Designing a minibinder against a DUF952 domain-containing protein

How can a small helical protein grip a surface that mixes opposite charges, polar loops and greasy side chains? This site, on a DUF952 domain-containing protein from Bacteria candidate phyla, offers acidic Asp28, Glu32 and Glu33, basic Arg30, Arg51 and Arg52, and nonpolar Leu29, Val34 and Phe86. A binder must make up for the water it strips from the charged groups while fitting the shapes between them.

Target sequence: MRTIIVTTTTDTWATAQKIGEYTQSTVDLRLEEVGFIHCTKPDQTVAMLNRRLKNRDDLLLLLVDVDKVVPEVKFEATQSGTPGLFPHIYGPLNVDAVYGTILPTKDSSGNFVASTVLSNL

Starting binder, 63 residues: LIERDERGEALTPEEIAQLAAYYASRGEYEKAYDVLVRQAENFRKFTPRGRELFREAIDLVLP

Modelled complex:
């Protein structure tokens, strides 16, 4: 099983579960505005959280089974200069591809840290 | 542009791209992200070219 991470909020995820699909991207934007759902590989996730979302306390990480995602998933480079390829979901995420969630935690300095679950993916 | 965005004024896609790039060039990615989130309310009002510029600004800011 290959896992990718979608970063969202607990409220957004609750709404997506009622609807049956997730249509946000980059936490606060819509799929329409971005063009795809931005994701991270497990080992890209903490750096992204600390780079862009360090001041948030409402985040929820979705554990997504790539093989169950209905829309096309492409691993693509970013224009931001961040090294590596990042998963992009080109369409609404079917919620049955999500097999778990993680509440991200911060250390005493306010930096997000990897959980044991995230580290073993 | 900074003051206008902080007051909640609608910016053009060109102005949004300039402001997001400004913050990104300074390493202030949270601020760049916040501009995009505030201005996204007007996305559907943009011309097709304006929507392309907005998405390019998003790509610059995303990891």

All structures and binding changes here come from computer modelling, not from measurement. The binder meets the site with its third and fourth helices and its C-terminal tail. Substitutions are always in the binder, and each design is compared with the baseline, the best design up to that point.

1. What is your call on Phe43→Pro: keep, cut or indifferent? Cut; predicted binding worsens. The binder's Phe43, in helix 3, rests against the target's Glu32 and Glu33. With proline there, no reliable bound arrangement emerges. Proline removes the broad ring and lacks the backbone NH that a helix uses for hydrogen bonding, so either loss could be responsible.

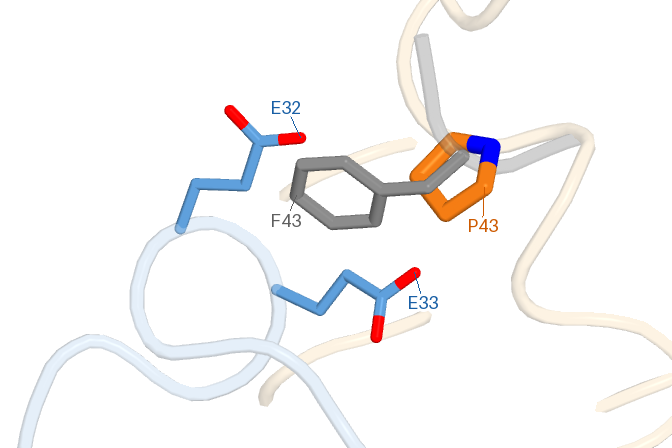
Phe43→Pro beside the target's Glu32 and Glu33, with the old side chain gray, the new one orange and target residues blue. Throughout, dashed lines are the polar contacts of just the one model drawn; the description keeps to bonds found in a majority of the models.

2. Does Phe43→Arg improve binding to the target? No, it is predicted to weaken it. A positive charge looks attractive beside the target's Glu32 and Glu33, yet the binder's placement again becomes uncertain. Since arginine suits helices, the two results together suggest that the ring's packing matters in itself.

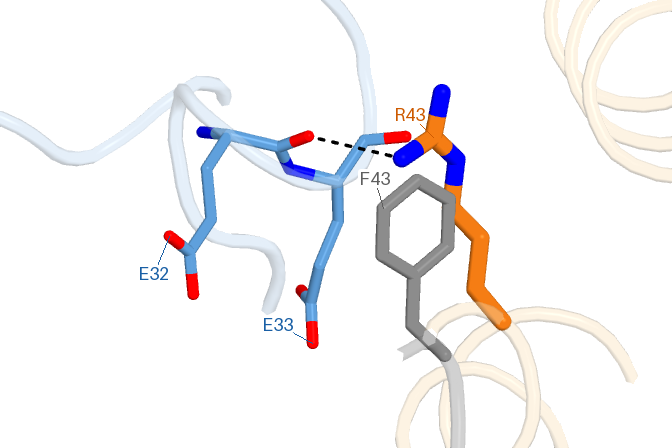
Phe43→Arg beside the target's Glu32 and Glu33.

3. Say whether Phe54→Gln + Leu62→Ile + Pro63→Lys hurts or helps. It hurts predicted binding badly. In the baseline, Phe54 in helix 4 only grazes the target's Glu33. In the tail, Leu62 lies against the target's Thr26 and His38, and Pro63 against its His38, Met48, Thr82 and Phe86. The variant has no dependable docking position, and the blame cannot be divided from this design alone.

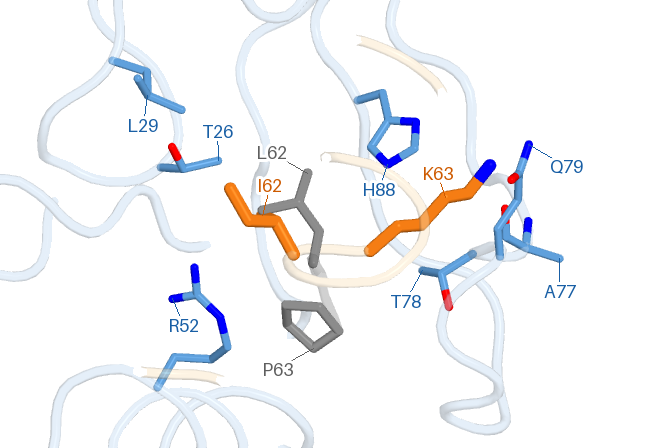
Leu62→Ile + Pro63→Lys overlaid on the earlier pose, near target residues including Thr26, Arg52 and His88.

4. Is Pro63→Lys alone an upgrade or a downgrade? A downgrade in predicted binding. The lysine gives up proline's partners, instead touching the target's Phe36, forming a salt bridge with Glu76 and hydrogen bonding to Gln79 and Tyr90. Meanwhile the binder's Val61 and Leu62 lose their backbone hydrogen bonds to the target's Arg52 and Ser80. The new contacts apparently fail to repay the disturbance to the tail.

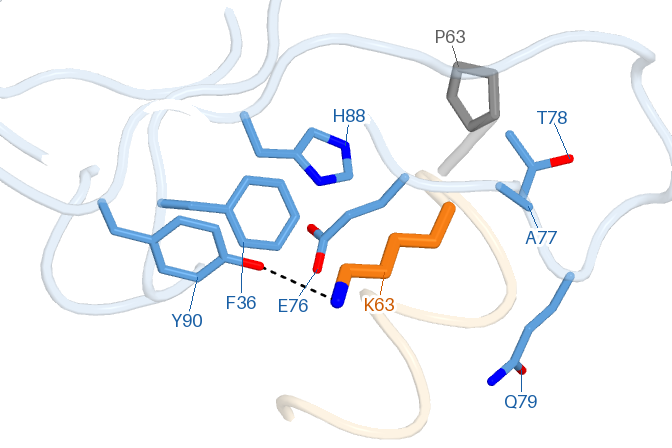
Pro63→Lys with the old binder overlaid on the new pose, near the target's Phe36, Glu76, Gln79 and Tyr90.

5. Is it true, as a colleague thinks, that the Tyr33→Glu variant binds more poorly than the baseline? No, it is predicted to bind more strongly. Tyr33, in helix 3, hydrogen bonds to the target's Thr26 and Asp28 and packs against them and Leu53. Glutamate trades all this for a salt bridge with the target's Arg52, and some contacts near the binder's tail also lapse. Pairing with that arginine seems to be worth more. This design becomes the baseline.

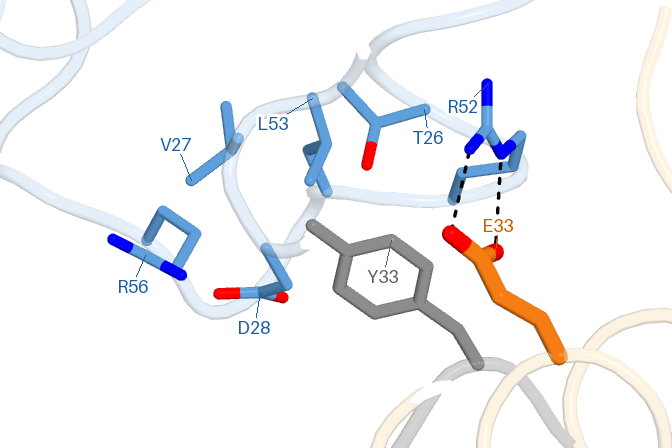
Tyr33→Glu among the target's Thr26, Asp28, Arg52 and Leu53.

6. Give a verdict on Pro63→Asp: tighter, looser or the same? Tighter, by prediction. In the current baseline, proline touches the target's Arg52 and Phe86, and its backbone hydrogen bonds to His38 and His88. Aspartate retains the Phe86 and His88 contacts, and adds a salt bridge to the target's Arg51 and hydrogen bonds to Ser80 and Thr82. A short carboxylate plausibly suits this cluster of positive charge and hydroxyl groups. Asp63 is carried forward.

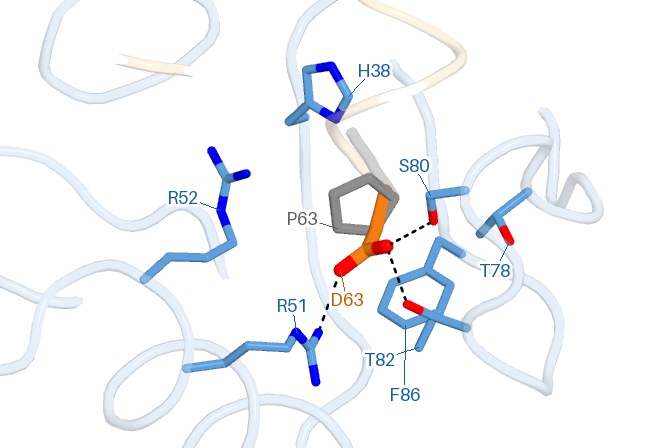
Pro63→Asp among the target's Arg51, Ser80, Thr82 and Phe86.

7. Keep, cut or indifferent: what is your call on Leu60→Ala? Indifferent; predicted binding is about flat. Either side chain at this helix 4 position only brushes the target's Gln79 and Ser80, so leucine's bulk appears dispensable. Elsewhere, the binder's Tyr29 and Glu30 gain contacts while its Arg44 loses packing against the target's Glu32. The baseline keeps leucine.

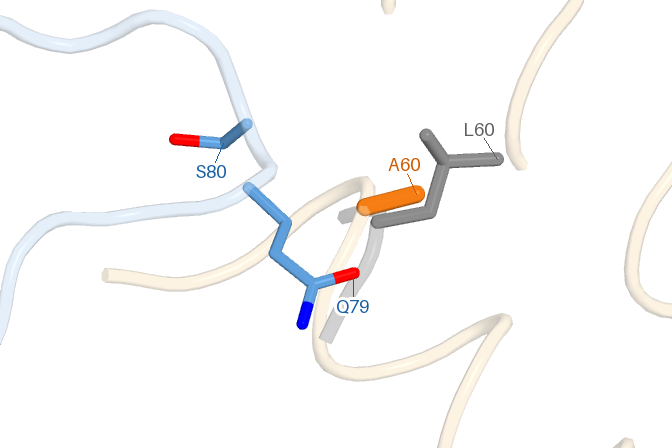
Leu60→Ala near the target's Gln79 and Ser80.

8. Does Glu30→Gln + Leu60→Ala + Leu62→Ile improve binding? Yes, the modelled binding is stronger. Glu30 in helix 3 has no lasting target contact, whereas glutamine settles against the target's Arg52. Leu62 by now touches only the target's Thr26, while isoleucine also reaches His38 and Arg52. Because Leu60→Ala is neutral alone, the gain probably involves the other two substitutions, whose shares are unknown. All three enter the baseline.

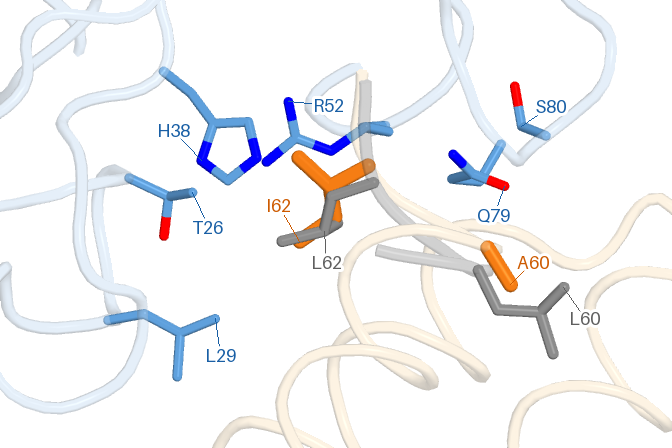
Leu60→Ala + Leu62→Ile near the target's Thr26, His38, Arg52, Gln79 and Ser80.

9. Does Tyr29→Gln + Glu41→Gln + Ile58→Val hurt or help? It helps predicted binding. In helix 3, position 29 moves from the target's Arg51 to Arg52, which the binder's Gln30 stops touching, and position 41 has no stable contact before or after. In helix 4, valine covers the target's Leu29 and Val34 as isoleucine does. The binder's Glu33 now also packs against Arg52, and its Asp59 gains a backbone hydrogen bond with the target's Ser80. No one substitution can be credited, and the set is carried forward.

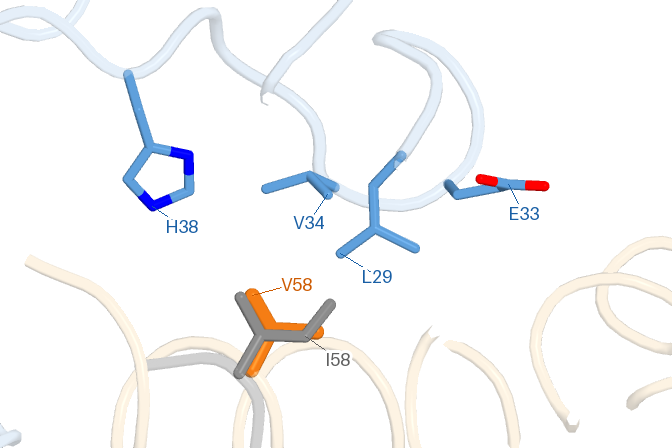
Ile58→Val near the target's Leu29, Glu33, Val34 and His38.

10. For binding, is Val37→Tyr an upgrade or a downgrade? A large predicted downgrade. Both side chains reach from helix 3 to the target's Asp28 and Leu29. With tyrosine, however, the binder's Gln29 leaves the target's Arg52, and Arg55 and Asp63 lose hydrogen bonds to the target's Glu33 and His88, respectively. Losses so widely spread suggest that the ring shifts how the whole binder sits.

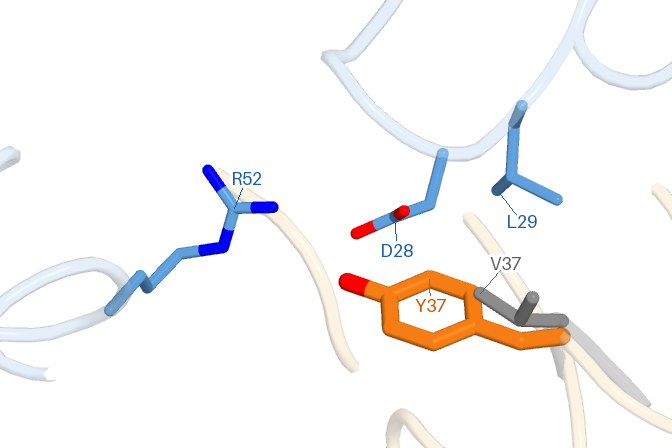
Val37→Tyr near the target's Asp28, Leu29 and Arg52.

11. A colleague expects Phe43→Tyr + Arg55→Thr + Ala60→Ser to bind more poorly than the baseline; do you agree? The prediction agrees, by a wide margin. Tyrosine preserves the packing at 43 and adds a hydrogen bond to the backbone of the target's Glu32. Arg55, in helix 4, bonds to the backbone of the target's Glu32 and Glu33, but threonine reaches only Glu33, though it still touches Val34. Serine stays peripheral, and the binder's Ala40 loses contact with the target's Glu33. Losing arginine is a plausible cause, but this design does not isolate it.

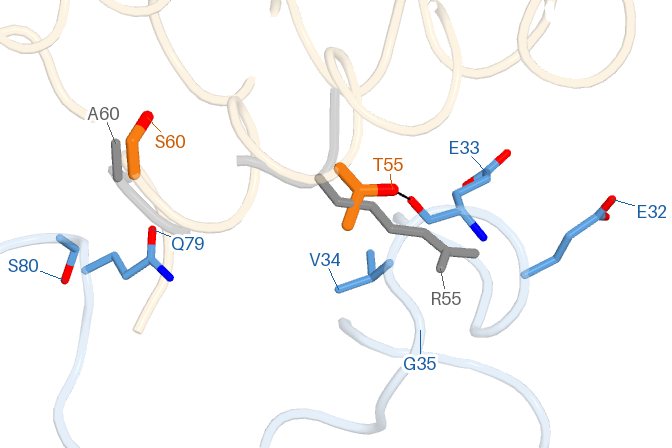
Arg55→Thr + Ala60→Ser near the target's Glu32, Glu33, Val34, Gln79 and Ser80.

12. What is the verdict on Leu36→Asp: tighter, looser or the same? Much looser, as modelled. Leu36 in helix 3 hardly meets the target's Leu29, yet the aspartate variant finds no trustworthy binding position. Target contacts do not explain this. Perhaps leucine supports the packing between the binder's helices, where a charge would be costly.

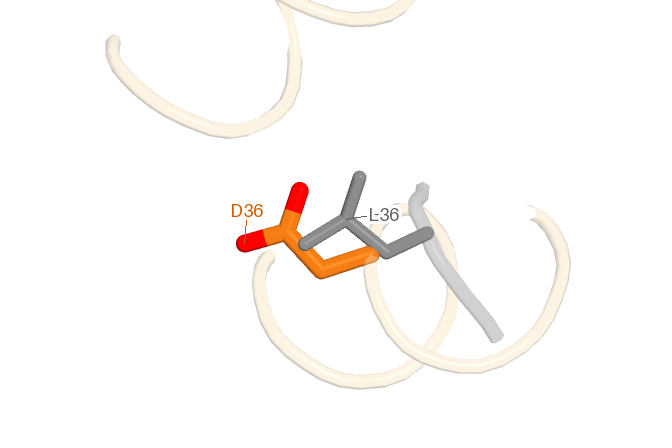
Leu36→Asp overlaid on the earlier pose, with no target residue close enough to be drawn.

13. Make a call on Asp63→Thr: keep, cut or indifferent? Cut; predicted binding falls steeply. Threonine rests against the target's Phe36 and His38, abandoning the salt bridge to Arg51 and the hydrogen bonds to Ser80, Thr82 and His88. The binder's Gln29, Arg55 and Asp59 lose contacts too. A hydroxyl apparently cannot anchor the tail as the carboxylate does.

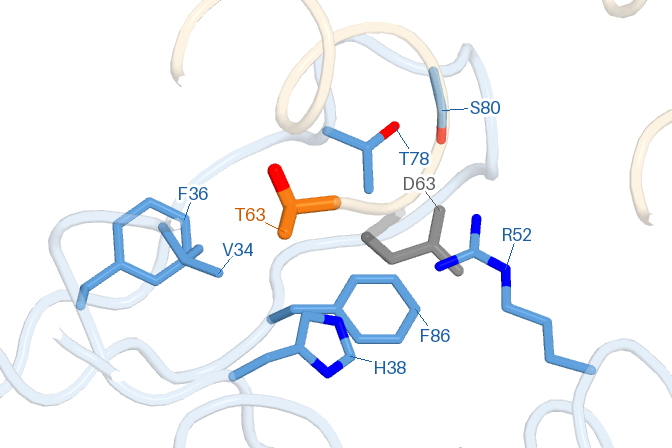
Asp63→Thr near the target's Phe36, His38, Ser80 and Phe86.

14. Does Phe54→Lys improve binding? No, predicted binding is far worse. Phe54 only skims the target's Glu33, and although lysine could in principle pair with that acid, the complex can no longer be placed with confidence. The ring may instead support the binder's own fold. That would also fit design 3, where position 54 likewise becomes polar.

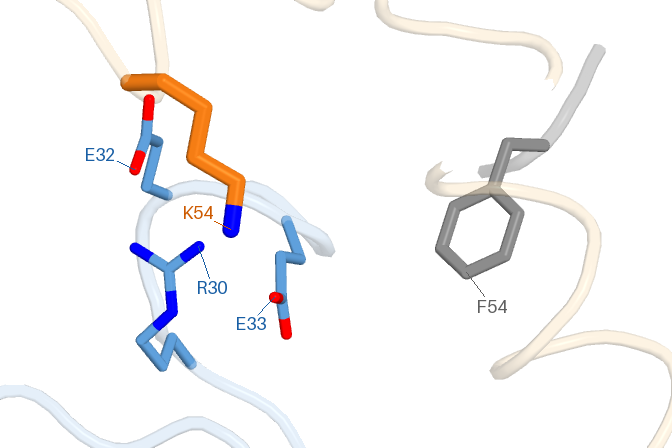
Phe54→Lys overlaid on the earlier pose, near the target's Arg30, Glu32 and Glu33.

15. Say whether Asp63→Gln hurts or helps. It hurts, according to the prediction. Glutamine lies against the target's Arg51 and Thr78, but makes neither aspartate's salt bridge nor its hydrogen bonds. The binder's Ile62 also loses the target's Arg52. Taken with the lysine and threonine results, this suggests that the position needs a short, negative side chain and that polarity alone is insufficient.

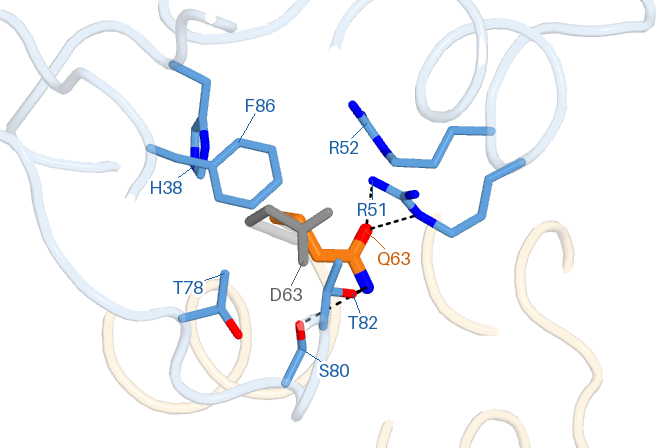
Asp63→Gln near the target's Arg51, Thr78, Ser80 and Thr82.

16. Is the Arg55→Phe variant an upgrade or a downgrade? A downgrade in modelled binding. Phenylalanine packs against the target's Glu33 and Val34 but cannot donate arginine's hydrogen bonds to the backbone of Glu32 and Glu33. The binder's Phe54 gains packing on the target's Glu33, while Asp63 loses it on Thr78. Nonpolar contact seems a poor replacement for those bonds.

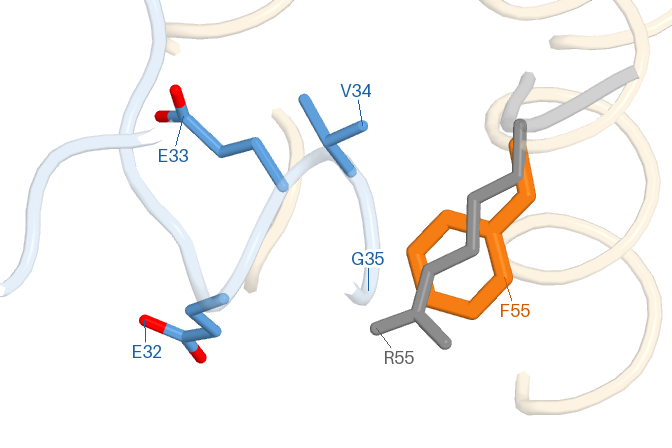
Arg55→Phe near the target's Glu32, Glu33, Val34 and Gly35.

17. Would you side with a colleague who thinks Val37→Pro binds more poorly than the baseline? The prediction does: binding is far weaker. Proline still touches the target's Asp28 and Leu29, but the binder's Gln29, Arg55 and Asp63 lose contacts with the target's Arg52, Glu33 and Phe86, respectively. Proline may distort helix 3. As with tyrosine, keeping the local partners does not preserve the wider fit.

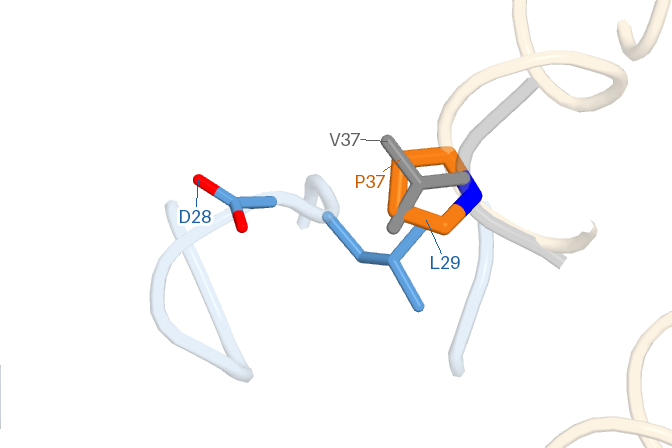
Val37→Pro beside the target's Asp28 and Leu29.

18. Give a verdict on Arg55→Asp + Ala60→Ser + Val61→Trp: tighter, looser or the same? Far looser, by prediction, with no reliable bound arrangement. Aspartate removes arginine's hydrogen bond donors and brings negative charge toward the target's Glu32 and Glu33. Ala60 and Val61 sit at the interface's edge near the target's Ser80, and tryptophan adds considerable bulk there. Position 55 is a likely contributor, though the effects cannot be separated.

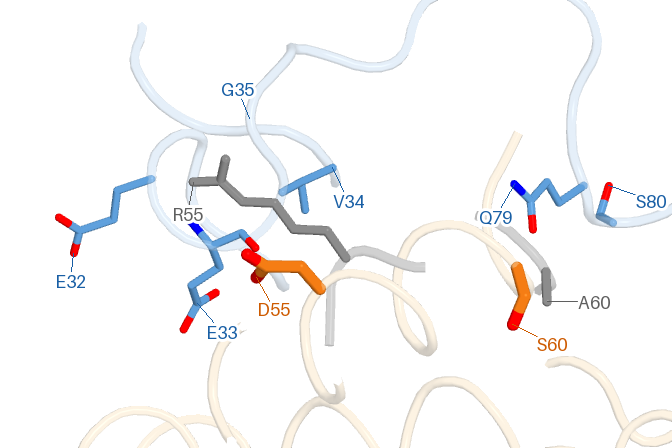
Arg55→Asp + Ala60→Ser near the target's Glu32, Glu33, Val34, Gln79 and Ser80.

The best design overall is design 9, with a confidently modelled interface and far better predicted binding than the start. It carries Tyr29→Gln + Glu30→Gln + Tyr33→Glu + Glu41→Gln + Ile58→Val + Leu60→Ala + Leu62→Ile + Pro63→Asp.

Final binder: LIERDERGEALTPEEIAQLAAYYASRGEQQKAEDVLVRQAQNFRKFTPRGRELFREAVDAVID

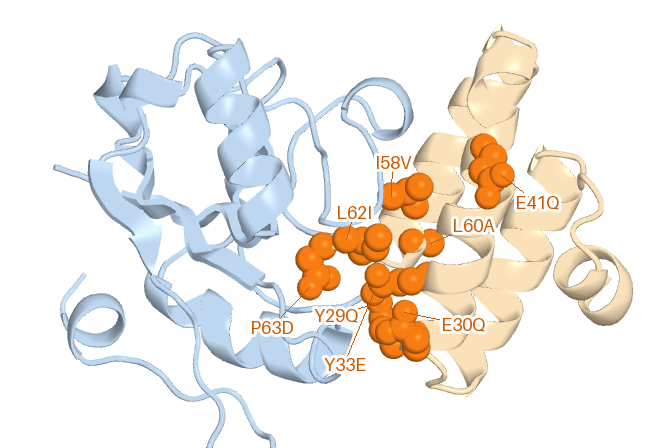
The whole final complex, with the target pale blue, the binder pale orange and the side chains that differ from the start as orange spheres.

What does this target want from a binder? The predictions favor acids facing its arginines: glutamate at binder position 33 for Arg52, and aspartate at 63 for Arg51 and the hydroxyls of Ser80 and Thr82. Along the target's Glu32 and Glu33, they favor phenylalanine at 43 for packing and arginine at 55 for backbone hydrogen bonds, with the binder's Arg44 supplying a salt bridge to Glu32. Compact branched side chains suit the remaining contacts: valine at 37 and 58 around the target's Leu29, and isoleucine at 62 against its Thr26, His38 and Arg52, although the choices at 58 and 62 are tested only in combinations.

Position 60 tolerates leucine or alanine. The predictions argue against proline at 37 or 43, a large ring at 37, arginine at 43, replacing Arg55, and lysine, threonine or glutamine at 63. They also disfavor putting charges in place of Leu36 or Phe54, which scarcely touch the target but may hold the binder in shape.